# Reading a binder interface on an archaeal molybdopterin dinucleotide-binding domain

A lysine in a target loop gave this site its character: its positive charge sat beside greasy isoleucines, so a binder had to satisfy both. The target was the molybdopterin dinucleotide-binding domain-containing protein from Archaea, and the binder was a 91-residue helical miniprotein.

Target sequence: MRKIDVKLISGRSIEQGIQIENKMSSEYCDVAAVCELNEKDISKLGIKDQANVTIKSKFGDVVVRARTDNRNPPGIAFIPIGPWANAVIGPVTGGCGTPQFKGVDVEVMLTFDSVLSIKELLGVI

Starting binder sequence: HETLEEAHKRFMKEVKKIRKLIRKLREKIRKAGKLDKKTVKKLLKELRAIHKQYKEVVKEYEKQPPNEDIEFNLEVAEDGVEVIFLVLNDQ

The predicted pose of the binder on its target:
């Protein structure tokens, strides 16, 4: 199974701002549980747009949907601020808040696992 | 009296502390798994205390020039509080 090593950054996206009133909705999940990747990184993984991927950092892992977006250069992945990004960006480190470049080292790989709901992420049954 | 750089270091420290409290609360919720009404009330009380600290930091930060790192950490903290609130309130 192919995998890539990239720097993960996070921030607020326009799409999640539209859906902010209903964070428990499937619509919010559709726009916030995504990982934006440069087309070169998508090609390197050998996946199609919208494939599910596991994002793994030293802090944890999360399944999100890959989305092709060339606004960042190759080697940079973006996940909107939210419960999914929170699983991998760490608790107290400056991994996402360094002075020059915000990023957490992550592996990205194709998965057949489903994207978890917010309740599932928090472990509420 | 405090320099801009000193203020930004202080705000970063305060916001990172808030993020740590939020993470500990998330871990407590995950450990509990199934939440009864009494536990939800207790966890909501903890969340409100964290949110109060968050609001105090935001109020003081708004008196300063924008700082990208502080704002990122504040956004992460705000999201964390909102998500926990929504999950607990849905119980």
């Amino acid at each position: 199974m192919r995998k890539i090593d990239v720097k993960l950054i996070s921030g607020r996206s326009i799409e999640q701002g539209i859906q902010i009133e209903n964070k428990m909705s499937s619509e919010y999940c559709d726009v916030a549980a995504v990982c934006e990747l440069n087309e070169k990184d998508i090609s390197k993984l050998g996946i199609k747009d919208q494939a599910n991927v596991t994002i793994k950092s030293k802090f944890g892992d999360v399944v999100v949907r890959a989305r092709t977006d060339n606004r960042n250069p190759p080697g940079i992945a973006f996940i909107p601020i939210g419960p999914w990004a929170n699983a991998v960006i760490g608790p107290v480190t400056g991994g996402c808040g360094t002075p020059q470049f915000k990023g957490v080292d992550v592996e990205v790989m194709l998965t057949f696992d489903s994207v978890l709901s917010i309740k599932e992420l928090l472990g509420v049954i | 009296h405090e320099t801009l750089e000193e203020a930004h270091k202080r705000f970063m420290k305060e916001v990172k502390k808030i993020r740590k409290l939020i993470r500990k609360l998330r871990e407590k919720i995950r450990k509990a798994g199934k939440l009864d009404k009494k536990t939800v009330k207790k966890l909501l009380k903890e969340l409100r205390a964290i949110h109060k600290q968050y609001k105090e930091v935001v109020k003081e930060y708004e008196k300063q020039p924008p700082n990208e790192d502080i704002e990122f950490n504040l956004e992460v903290a705000e999201d964390g509080v909102e998500v926990i609130f929504l999950v607990l309130n849905d119980q």

The lysine was target Lys23. In the starting model, binder Asp79 and Glu82 formed salt bridges with it, while binder Leu86 lay against it and Met24. All three binder residues belonged to helix 3, which also placed Phe72 and Val76 near target Ile81. Helix 1 contributed Arg19, Arg23 and Arg30. Everything here was computed: structures and outcomes alike came from prediction, not from a laboratory assay. Each variant was compared with the parent sequence, meaning the best design so far.

1. Phe72Met + Leu86Glu likely made the binder looser than the parent sequence, which was kept. In the parent, helix 3 residue Phe72 contacted target Ser10, Ile81 and Cys96, and Leu86 contacted Lys23 and Met24. The variant gave no reliable placement for either new side chain. Methionine is hydrophobic but not aromatic, so loss of the ring may have contributed.

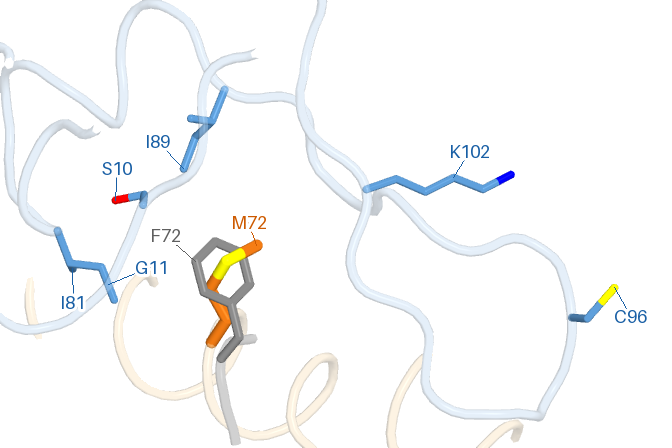
Phe72Met near target Ser10, Ile81 and Cys96, with the old side chain in gray, the new one in orange and target residues in blue. Only one of the repeated predictions is pictured each time, with dashes for its possible hydrogen bonds; the text counts only contacts that most of the models share.

2. With Phe72Glu + Leu86Arg, the binder likely ranked below the parent sequence, which stayed in place. The same two helix 3 positions were involved, and again the new contacts could not be read with confidence. A plausible inference is that glutamate brought a charge to the spot where Phe72 had met the hydrophobic side chain of target Ile81.

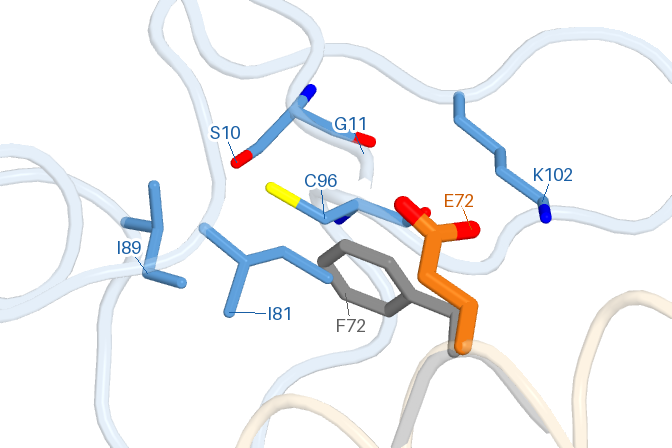
Phe72Glu near target Ser10, Ile81 and Cys96, with the variant laid onto the earlier design's pose.

3. Owing to Arg30Tyr + Val76Ala + Ile84Met, the complex was predicted to weaken, and the parent sequence was retained. Arg30, on helix 1, had hydrogen-bonded through its side chain to the backbone of target Leu121. On helix 3, Val76 had contacted Ile81 and Ile89, while Ile84 had only grazed Leu122. No dependable new pose emerged. The smaller alanine probably offered less hydrophobic surface to the two isoleucines.

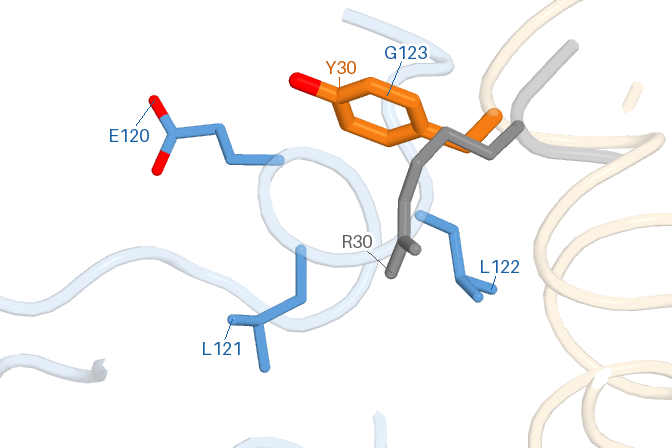
Arg30Tyr near target Leu121, Leu122 and Gly123.

4. What was modeled in this case was Asp69Glu + Phe72Ser, and it appeared to impair binding to the target. The parent sequence remained unchanged. Asp69, at the start of helix 3, had made only light contact with target Gly97, Thr98 and Pro99; Phe72 had the more substantial contacts. The variant's own contacts were unclear, but serine is small and polar, and probably a poor substitute for an aromatic ring beside Ile81.

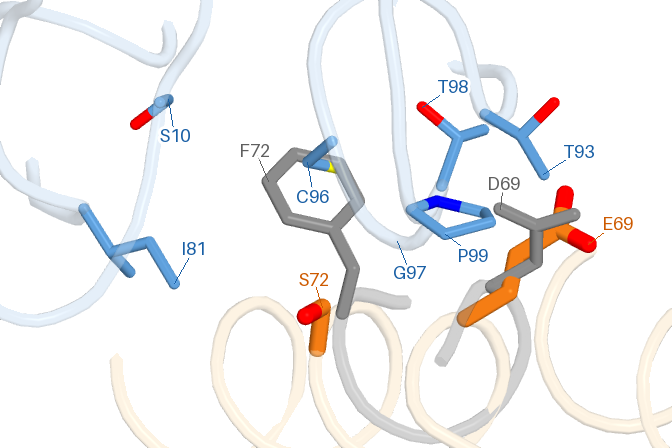
Asp69Glu and Phe72Ser near target Ser10, Ile81, Cys96 and Thr98.

5. Annotation for Arg30Thr + Leu86Lys: probably a worse binder, so the parent sequence stood. Arg30 had reached the backbone of target Leu121, and Leu86 had rested on Lys23 and Met24. Neither replacement was placed reliably. Lysine at position 86 probably set one positive charge near another, that of target Lys23.

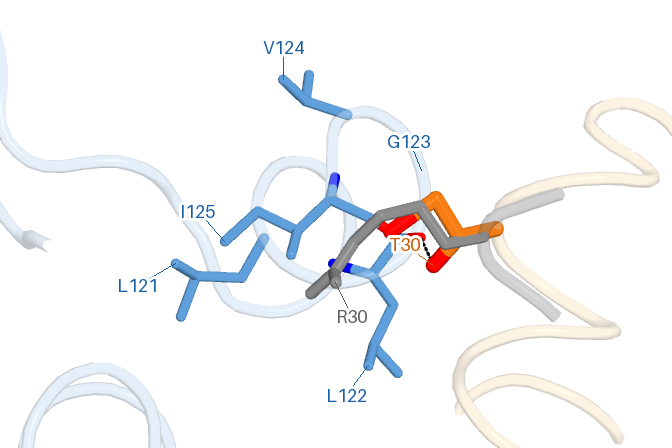
Arg30Thr near target Leu121, Leu122 and Val124.

6. Lys20Val + Glu75Asp + Asp90Leu likely made the binder looser than the parent sequence, which was not replaced. Lys20, on helix 1, had no steady target contact, and Glu75, on helix 3, had touched Arg12 and Ile81 only lightly. Asp90, near the end of helix 3, had formed a salt bridge with target Lys119. The new pose was uncertain, but leucine has no charge with which to keep that bridge, a likely cost.

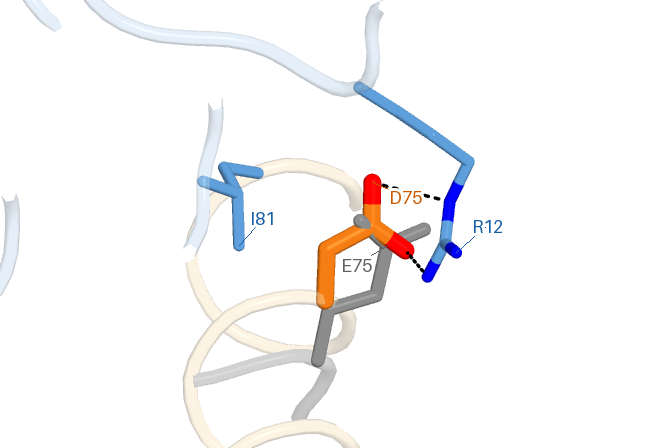
Glu75Asp near target Arg12 and Ile81.

7. With Arg23Tyr + Arg26Phe + Asp79Gly, the binder likely ranked below the parent sequence, which was kept. On helix 1, Arg23 had contacted target Pro91 and Arg26 had brushed Asn86. On helix 3, Asp79 had paired with Lys23 and touched Ile81 and Gly82. New contacts could not be assigned. Glycine has no side chain to pair with the lysine, which may explain part of the loss.

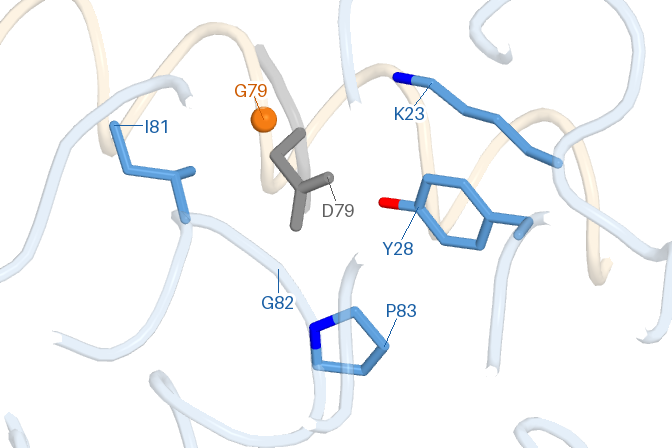
Asp79Gly near target Lys23, Ile81 and Gly82.

8. Owing to Phe72Tyr + Leu86Gln, the complex was predicted to strengthen by a large margin, and both mutations were carried forward. Tyr72 kept contact with target Ser10 and Ile81 and added Gly11 and Phe101, though Cys96 dropped out. Gln86 contacted Asn22 and Lys23, and its side chain hydrogen-bonded to the backbone of Glu21 and Lys23. Asp79 also gained a hydrogen bond to Tyr28, while Arg19 lost its bond to the Gly90 backbone and Glu82 its salt bridge with Lys23. Glutamine, polar but uncharged, probably suited this loop better than leucine, although the two mutations were not separated.

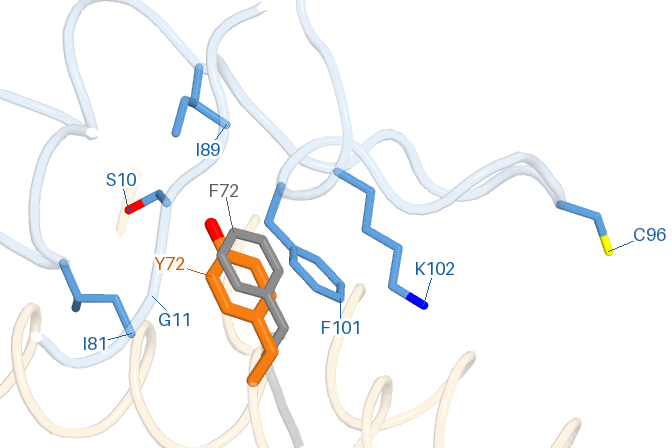
Phe72Tyr near target Ser10, Gly11, Ile81 and Phe101.

9. What was modeled in this case was Glu46Asn + Glu60Leu + Asp79Glu, and it appeared to impair binding to the target severely. The new parent sequence was retained. Glu46 and Glu60, on helix 2, had no steady target contact; Asp79 had engaged Lys23, Tyr28 and Ile81. The variant's pose was unreliable. Because glutamate keeps the negative charge, the contacts do not explain so large a drop.

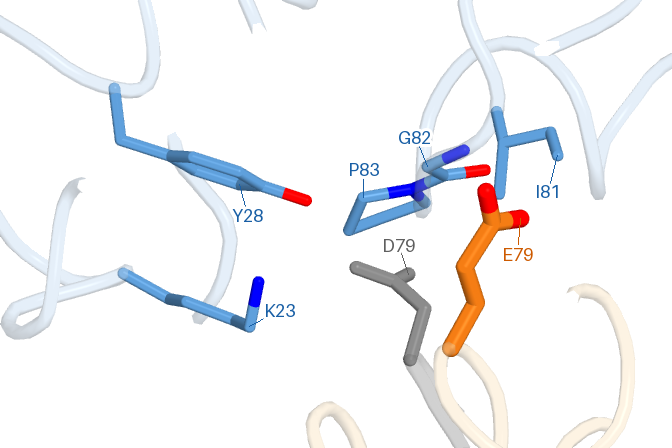
Asp79Glu near target Lys23, Tyr28 and Ile81, with the variant laid onto the earlier design's pose.

10. Annotation for Arg26Lys + Tyr72Lys: probably a much worse binder, so the parent sequence held. Arg26 had only skimmed target Asn86 and Leu122, whereas Tyr72 had contacted Ser10, Gly11, Ile81 and Phe101. No trustworthy new contacts appeared. Replacing an aromatic ring with a flexible, charged chain probably cost hydrophobic contact at Ile81 and Phe101.

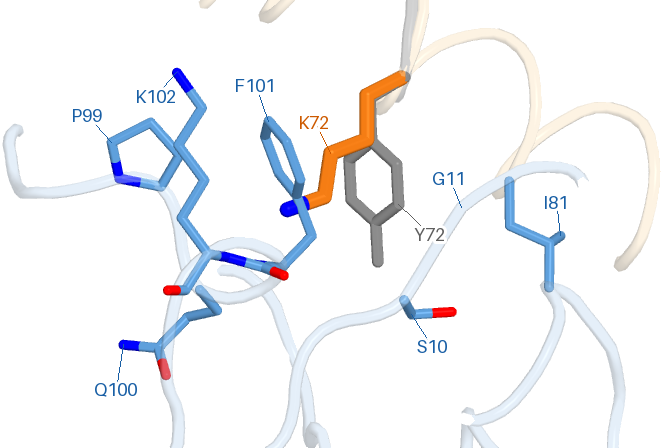
Tyr72Lys near target Ser10, Gly11, Ile81 and Phe101, with the variant laid onto the earlier design's pose.

11. Glu27Lys + Tyr54Phe + Tyr72Leu likely made the binder looser than the parent sequence, which was unchanged. Positions 27 and 54 had no steady target contact before or after. Leu72 still met target Ile81 but lost Ser10, Gly11 and Phe101, and Asp69 lost its contacts with Pro99 and Phe101. Leucine is hydrophobic but smaller than tyrosine and lacks its ring, which probably explains the narrower contact.

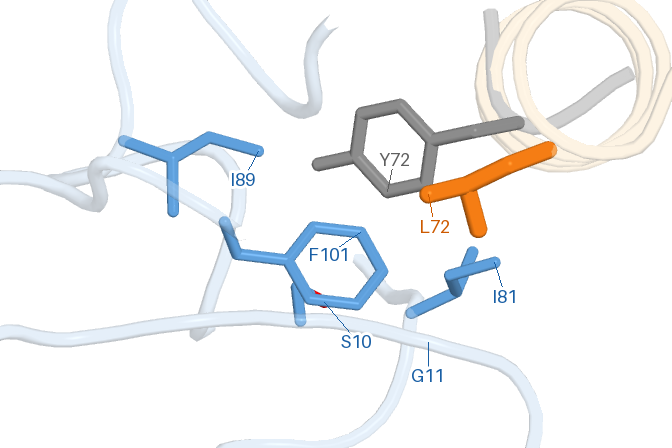
Tyr72Leu near target Ser10, Gly11, Ile81 and Phe101.

12. With Pro66Phe + Glu75Asp + Asp79Glu, the binder likely ranked above the parent sequence, and all three mutations were carried forward. Phe66, in the loop before helix 3, made no steady target contact. Asp75 moved from Ile81 to Arg12, and Glu79 kept its links to Lys23, Tyr28 and Ile81 while packing more fully against Tyr28. Gln91 gained contact with Val124; Asp69 again lost Pro99 and Phe101. Opposite charges at Asp75 and Arg12 probably helped, but no single mutation can be credited.

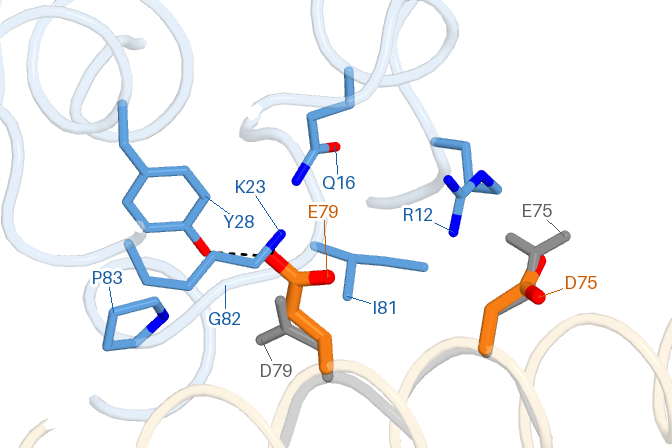
Glu75Asp and Asp79Glu near target Arg12, Lys23, Tyr28 and Ile81.

13. Owing to Glu79Ile + Val83Ser + Asp90Trp, the complex was predicted to weaken greatly, and the parent sequence stayed. Glu79 had bridged to target Lys23, Val83 had packed against Lys23 and Pro83, and Asp90 had bridged to Lys119. The replacements had no dependable pose. Losing negative charge opposite both lysines is a likely contributor.

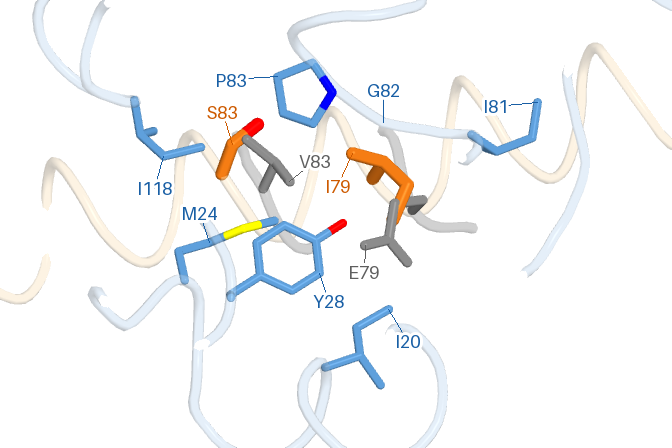
Glu79Ile and Val83Ser near target Tyr28, Ile81, Pro83 and Ile118.

14. What was modeled in this case was Arg26Glu + Asp69Lys + Gln91Pro, and it appeared to leave binding to the target essentially unaffected. The parent sequence was kept. Residue 26 shifted from target Asn86 to Leu122, and residue 69 went from light contact with the Gly95–Gln100 stretch to packing on Phe101. Gln91 had touched Val124; Pro91 instead hydrogen-bonded to Lys119 through its backbone, as did Asp90. Gains and losses probably balanced.

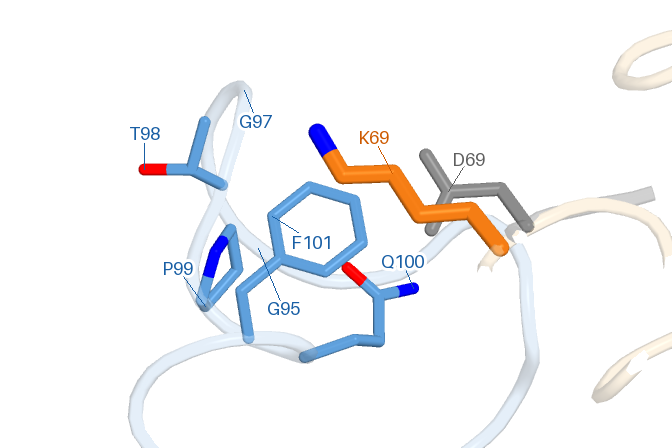
Asp69Lys near target Gly97, Pro99, Gln100 and Phe101.

15. Annotation for Thr39Ile + Lys42Asn + Glu46Asn: probably a better binder, and all three mutations were carried forward. They lay on helix 2, without steady target contact before or after. The only listed change was a loss, Gln91 from Val124, so the contacts do not explain the gain.

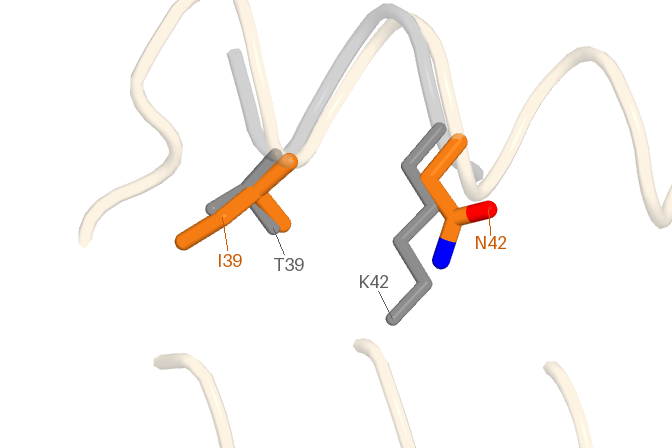
Thr39Ile and Lys42Asn on helix 2, with no target residue close enough to be drawn.

16. Arg26Tyr + Tyr72Phe likely made the binder looser than the parent sequence, which was not replaced. Tyr26 kept the contact with target Leu122 that Arg26 had made. Phe72 kept Ser10, Gly11 and Ile81 but exchanged Gln100 for Phe101. With contacts so similar, the loss of tyrosine's polar hydroxyl is a possible reason, not an established one.

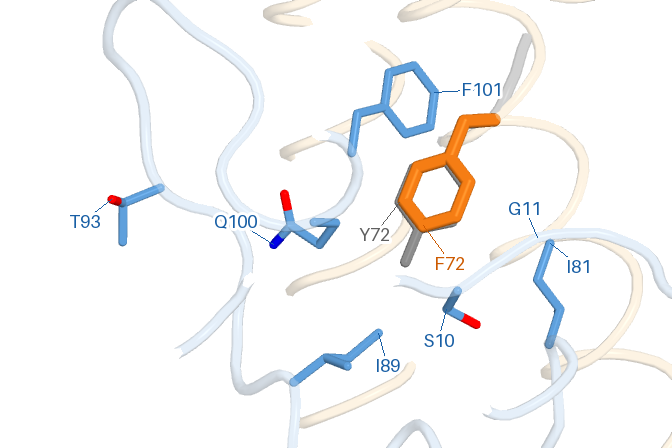
Tyr72Phe near target Ser10, Gly11, Ile81, Gln100 and Phe101.

The overall best was therefore the design from paragraph 15, predicted to be far better than the starting binder. It combined Thr39Ile, Lys42Asn, Glu46Asn, Pro66Phe, Phe72Tyr, Glu75Asp, Asp79Glu and Leu86Gln.

Final binder sequence: HETLEEAHKRFMKEVKKIRKLIRKLREKIRKAGKLDKKIVKNLLKNLRAIHKQYKEVVKEYEKQPFNEDIEYNLDVAEEGVEVIFQVLNDQ

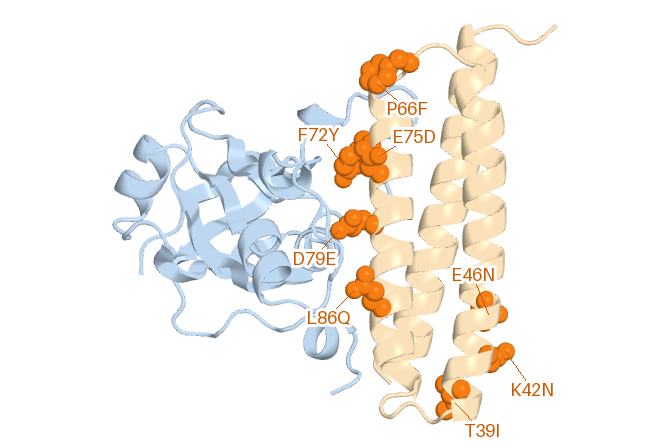
The whole final complex, with the target in pale blue, the binder in pale orange and the side chains that differ from the start as orange spheres.

What this target wants, as far as the predictions show, is a helix 3 that alternates charge, polarity and grease. At binder position 72 they favor tyrosine beside target Ser10, Gly11 and Ile81; methionine, leucine, serine, glutamate and lysine all appeared in weaker variants, as did a return to phenylalanine. At position 86 they favor neutral, polar glutamine near Lys23 over leucine, glutamate, arginine or lysine. Position 79 seems to need an acid for Lys23; glutamate worked in one combination and failed in another, so its advantage over aspartate is unproven. Aspartate at 75 can pair with Arg12, with the same mixed history.

Val76, Val83 and Val87 supply hydrophobic contact, and Asp90 pairs with Lys119; trimming the first two or neutralizing Asp90 accompanied predicted losses. On helix 1, Arg30 reaches the Leu121 backbone, and neither tyrosine nor threonine replaced it successfully. Positions 26 and 69 look more tolerant, though not freely so. Most of these mutations were tested together, so the lessons describe tendencies, not isolated effects. The predictions favor avoiding positive charge at 86, lost acids opposite the lysines, and non-aromatic residues at 72. They also suggest that positions far from the target can matter, for reasons contacts alone do not reveal.